Side-chain swaps in a nanobody against a Ly6/PLAUR protein

The target is the UPAR/Ly6 domain of mouse phospholipase A2 inhibitor and Ly6/PLAUR domain-containing protein.

Target sequence: LTCEVCKGSGHTCSGKMKTCEDGKDACVVLVSESSTKGRKSVNTFKACMKYKDCYSGFVSTTMTPSDYMVSNAHCCQSDGCNSGSVPPPLN

Starting nanobody, numbered sequentially: QWQLVESGGGLVQAGGSLRLSCTASGFTGILLAAGWYRQTAGNEREWVAFIYIDDNTNYADSVKGRFTISRDNAKNTVYLQMNSLKPEDTAVYYCAAVLLLNGRKSWGQGTPVTVSS

In silico complex, binder last:
């Protein structure tokens, strides 16, 4: 299995296609929007991972009274399937 | 099956240092956020420090400048370096993590820290 691997600011990132390590049978693309100390940031992350550890969908949490993080992720199991982006978690 | 495994707590004199560790053992996915809470007897659990997937950090006012949170993604480990410890830092320290797996906070068992004057 080959996946795009990158990390970047914004709603997408681009990186090299990499052959996944043994046991990593999925690709992921994750867009995360967070607010820390009142400052928002958006980051995109692409990687290989185990499919059983990968959740496709929206995740939200509050870590402190003033912080939050919301993410959207897509997990898939074909070569290069994580190329591109997912919709941002907040509208 | 994975679990959060904490280490590094103990007894230390005021002004001393401790380093807490929290490892998501058996997990190979993505750590969305992680950090530390602490609790004293008869009080609510309070947040101490957090680090997010983008490496942004936040600290409670009572520990700013003395505590530093960091992580090692290759080891799925989060560290809390506690310097210039005060008796009021005495508490049970709990690791918390939000994993991509389900988005819920997972908790460690807690590690006691005692700071003597």

Every structure and outcome here comes from computer prediction, not laboratory measurement.

The first variant makes the swap G103Y in CDR3, where glycine only grazes target Val59, Ser60 and Thr61. It ranks worse than the starting design, which remains the baseline. The tyrosine rests on target Val59, but CDR2 loses a hydrogen bond to target Ser34 and a salt bridge to Lys7. The added bulk may nudge the binder out of position.

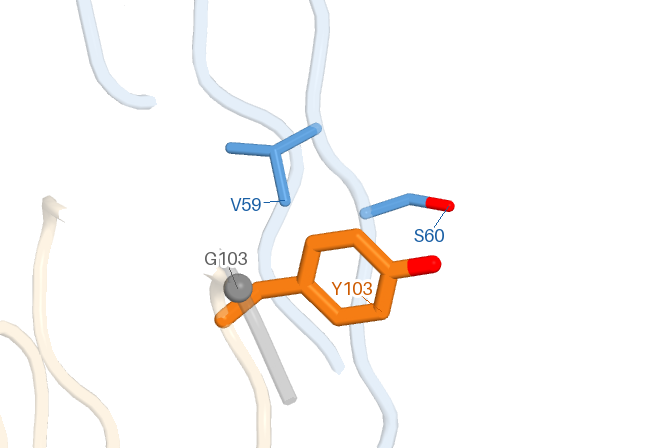
G103Y, with the old residue gray, the new one orange, and target Val59 and Ser60 blue. The close-ups each come from a single predicted structure, whose polar contacts are dashed; the text counts only contacts that most of the models share.

Next, F50M and D54S in CDR2 accompany L100W and L101K in CDR3. Binder Phe50 lies against target Met63 and Thr64, Asp54 hydrogen-bonds to target Ser34, Ser41 and Asn43, and the leucines touch target Met49 and Asp53, respectively. Computed binding goes down. The tryptophan covers a broad patch including target Leu30, Met49 and Tyr55, and the lysine pairs with target Asp53, but the serine makes none of the aspartate's hydrogen bonds. Losses in CDR2 may outweigh the gains in CDR3.

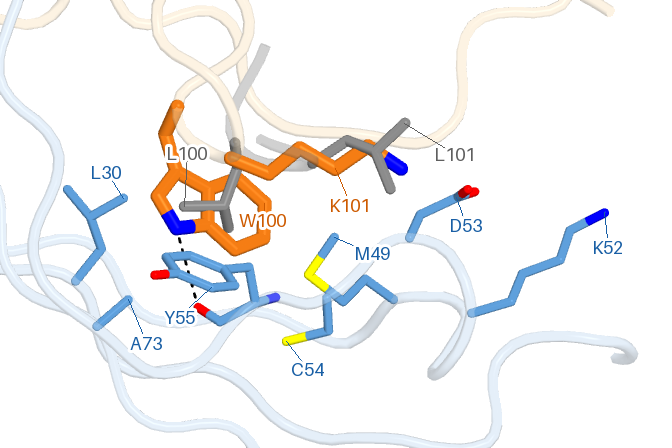
L100W and L101K near target Leu30, Met49, Asp53 and Tyr55.

Another variant combines Y52N, D54G and L101K. Binder Tyr52 contacts target Met63 and hydrogen-bonds to Asp67, while binder Asp54 and Leu101 have the partners just described. This set comes out behind the starting design in the prediction. The asparagine finds target Ser34 and Thr36, and the lysine again forms its salt bridge, but the glycine scarcely reaches target Asn43. New polar contacts apparently cannot replace the ring and carboxylate removed from CDR2.

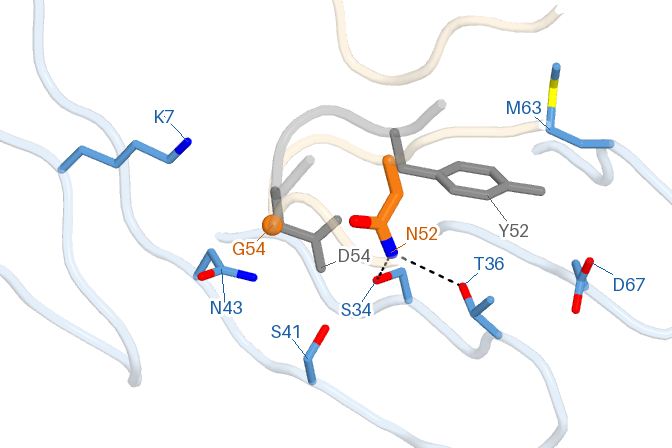
Y52N and D54G with target Ser34, Thr36, Asn43 and Asp67.

T28S and A33R in CDR1 are then tried with Y52F. Binder Thr28 touches target Lys50 and hydrogen-bonds to Asp53, Ala33 sits on target Met63, and Tyr52 meets target Met63 and Asp67. The variant ranks better and becomes the baseline. Its serine adds hydrogen bonds involving the backbone, its arginine reaches the target's Thr61 and the backbone of Thr62, and its phenylalanine settles against target Asp67, Tyr68 and Met69. Arginine plausibly suits this strand because its long stem can pack while its tip donates hydrogen bonds, though no swap is tested alone.

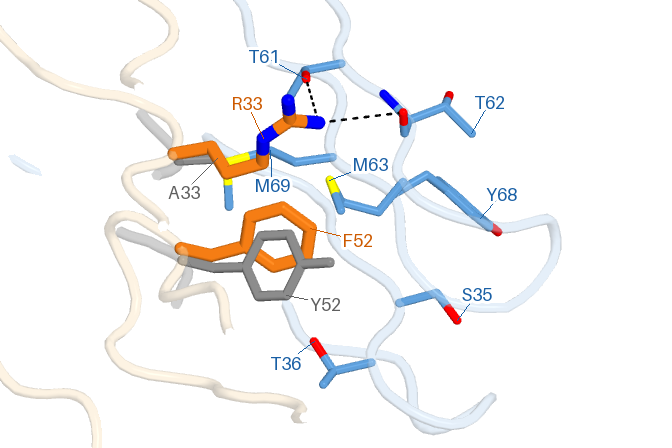
Y52F and A33R beside target Thr61, Thr62, Met63, Tyr68 and Met69.

The next swaps are F27L, R33V, D55Y and L101Q. Binder Phe27 and Leu101 both touch target Asp53, Arg33 holds the target strand from Thr61 to Met63, and Asp55 pairs with target Lys7. The result is predicted to bind far more weakly. Binder Leu27 has no stable partner, Val33 keeps only target Met63, and Tyr55 touches target Lys7 without a charge to pair with it. A hydrogen bond from the glutamine to target Asp53 seems too little compensation.

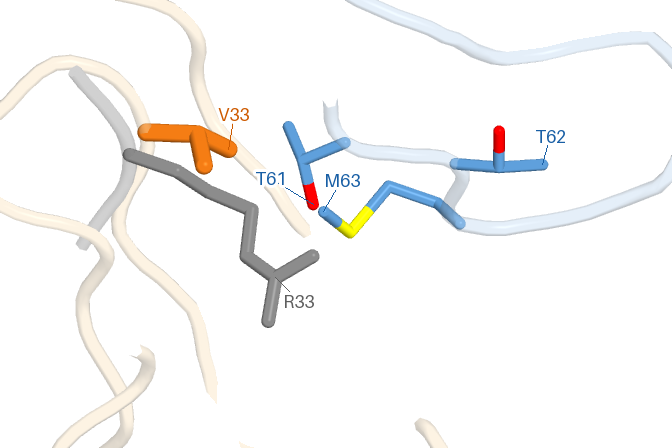
R33V opposite target Thr61, Thr62 and Met63.

From the same baseline come R33A, F52N, D54N and L101K. The old residues contact, in order, the target's Thr61 strand, its Asp67 to Met69 stretch, its polar patch around Ser34, and its Asp53. This variant ranks far worse. No reliable bound arrangement emerges, so contacts cannot explain the drop, though altering several anchors together is a plausible cause.

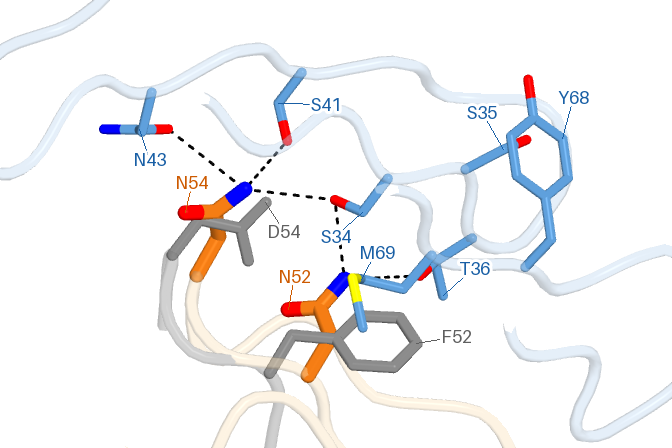
F52N and D54N with target Ser34, Ser41, Asn43, Tyr68 and Met69.

I30F, N58R, L100M and L101A span all three CDRs. Binder Ile30 and Leu100 both lie on target Leu30 and Met49, Asn58 touches target Lys37 and hydrogen-bonds to Asp67, and Leu101 meets target Asp53. Computed binding goes up, and all four swaps are carried forward. The phenylalanine extends its reach to target Val28, Phe45 and Ala47, while the methionine touches target Leu30, Met49 and Cys54 and the alanine stays on Asp53. The arginine forms a salt bridge with target Asp67, despite the nearby positive Lys37. Fuller hydrophobic coverage and the charge pair may both contribute.

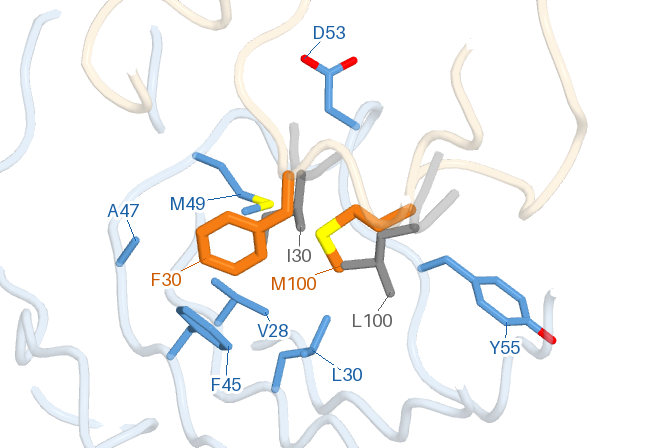
L100M and I30F at target Val28, Leu30, Phe45, Ala47 and Met49.

S28T, F30I, R33A and M100L restore four starting residues. In the baseline, binder Ser28 hydrogen-bonds to target Lys50 and Asp53, Arg33 bonds to target Thr61, and binder Phe30 and Met100 share the hydrophobic patch. The variant is expected to be a weaker binder. The leucine gains a backbone hydrogen bond with target Tyr55, but the isoleucine retains only target Met49, and the threonine and alanine hardly make contact. A looser CDR1 is the likely cost.

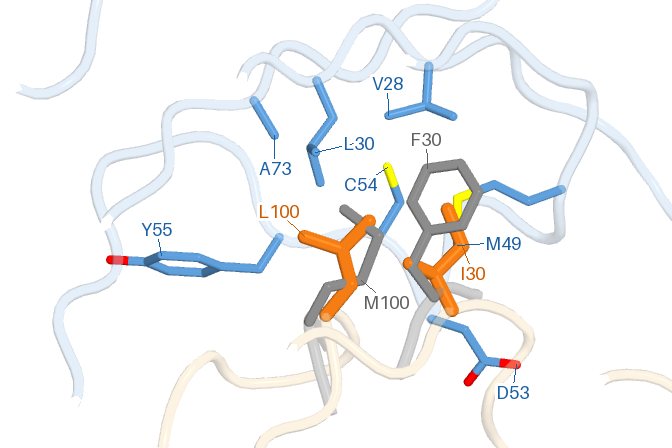
M100L and F30I near target Val28, Leu30, Met49 and Tyr55.

The following variant carries S28W, T57L and G103V. Binder Ser28 sits closely against target Met49, Lys50 and Asp53, whereas binder Thr57 and Gly103 merely brush target Thr36 and Val59. It comes out far behind in the prediction, with no dependable placement on the target. Tryptophan may be too large for the serine's site, but there are no trustworthy contacts to confirm this.

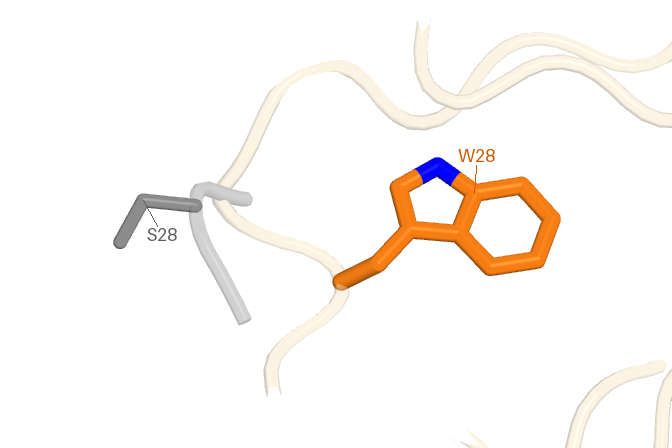
S28W, with the old binder laid onto the new pose and no target residue near enough to draw.

R33F, I53F, R58K and A101F are tested together. Binder Arg33 engages target Thr61 and Met63, Ile53 touches target Phe45, Arg58 pairs with target Asp67, and Ala101 touches target Asp53. Computed binding falls steeply. The complex is again too uncertain to interpret, although three added rings could crowd the interface.

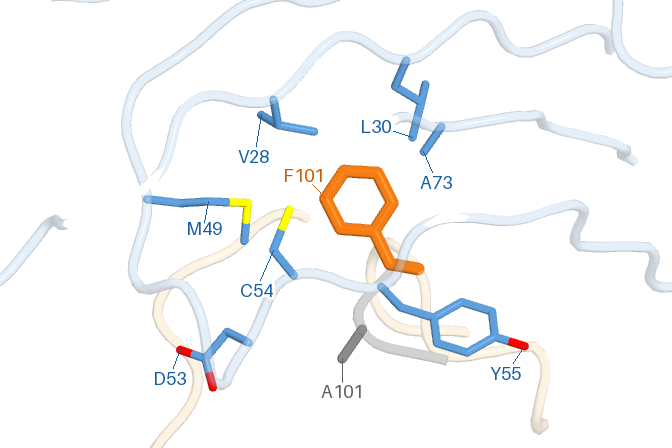
A101F, with the old binder laid onto the new pose, near target Met49, Asp53 and Tyr55.

Next come F52N, D54G and M100L. Binder Phe52 spans target Ser34 and Asp67 to Met69, Asp54 hydrogen-bonds to target Ser34, and Met100 rests on target Leu30, Met49 and Cys54. The variant ranks far below the baseline. The asparagine gives up target Asp67 and Tyr68, and the glycine loses the hydrogen bond. Although the leucine bonds to target Tyr55 through its backbone, binder Phe30 loses much of its packing. Trimming CDR2 may therefore unsettle CDR1 as well.

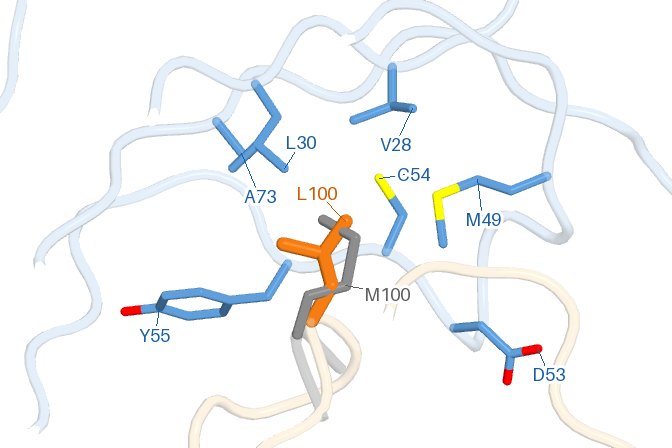
M100L beside target Leu30, Met49, Cys54 and Tyr55.

The single swap I53L changes a CDR2 residue that rests on target Phe45. It is predicted to bind more tightly and joins the baseline. Leucine keeps that contact and adds target Met69, which binder Asp54 now also touches, while some packing elsewhere is lost. The two side chains are isomers, so the benefit probably comes from shape, with leucine branching farther from the backbone.

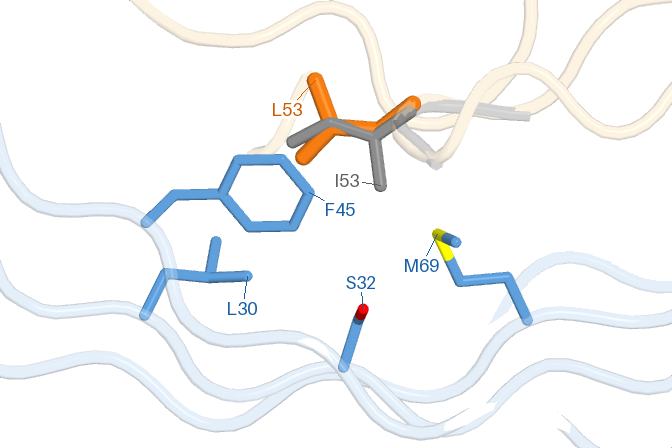
I53L with target Leu30, Ser32, Phe45 and Met69.

V98I adds one carbon to a CDR3 residue lying against target Thr61. The prediction puts it far behind, so valine stays. Isoleucine only skims target Val59 and Thr61, the binder's N-terminus picks up target Lys52 and Asp53, and binder Phe30 loses target Val28. This suggests that the larger side chain shifts the whole binder.

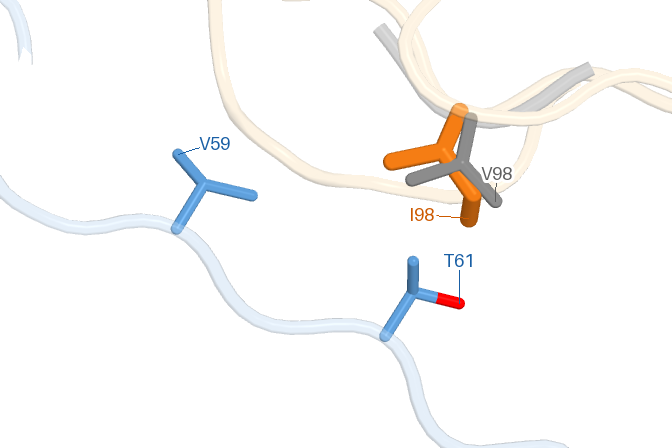
V98I next to target Val59 and Thr61.

R58Y replaces the CDR2 arginine that lies along target Thr36 and Lys37 and pairs with Asp67. This variant is expected to be a much weaker binder. Tyrosine hydrogen-bonds to target Thr36 and the backbone of Ser35, but the salt bridge disappears and binder Phe30 slips off target Leu30 and Met49. Since earlier baselines manage with a neutral asparagine here, the rigid ring may matter as well as the lost charge.

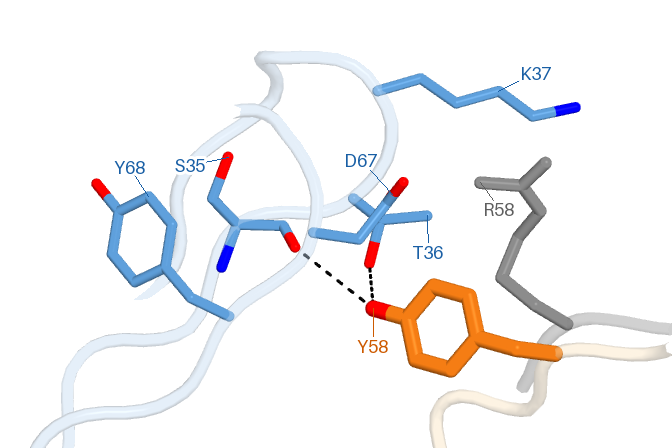
R58Y among target Ser35, Thr36, Lys37, Asp67 and Tyr68.

The best design overall carries T28S, I30F, A33R, Y52F, I53L, N58R, L100M and L101A. It ranks far better than the start, and its interface is predicted with confidence.

Final sequence: QWQLVESGGGLVQAGGSLRLSCTASGFSGFLLRAGWYRQTAGNEREWVAFIFLDDNTRYADSVKGRFTISRDNAKNTVYLQMNSLKPEDTAVYYCAAVLMANGRKSWGQGTPVTVSS

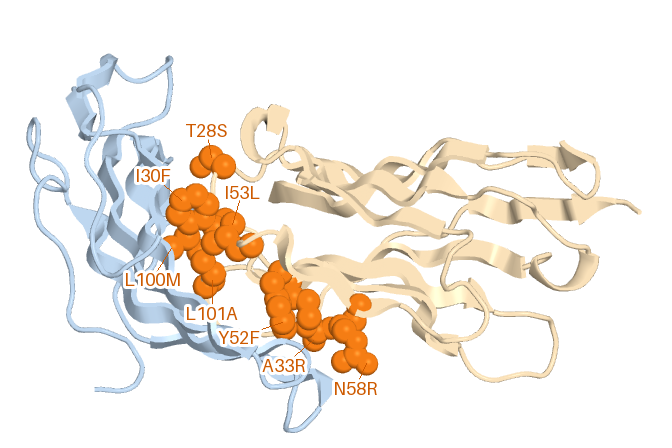
The final complex, with the target pale blue, the binder pale orange and the changed side chains as orange spheres.

Against this target, the predictions favor a CDR1 with a small hydrogen-bonding Ser28 beside target Lys50 and Asp53, an aromatic Phe30 on the hydrophobic patch around target Phe45 and Met49, and a long Arg33 reaching target Thr61. In CDR2 they favor nonpolar Phe52 and Leu53 around target Met69, Asp54 at target Ser34, and charge pairs from binder Asp55 and Arg58 to target Lys7 and Asp67. In CDR3, compact Val98 sits on target Thr61 and flexible Met100 on target Met49. Among these binder residues, only Leu53, Arg58 and Val98 are supported by single swaps; the rest are inferred from combinations.

The predictions disfavor tyrosine at binder position 58 or 103, isoleucine at 98, and combinations that shrink 33, 52 or 54. A new local contact appears worthwhile only when the rest of the interface stays largely in place.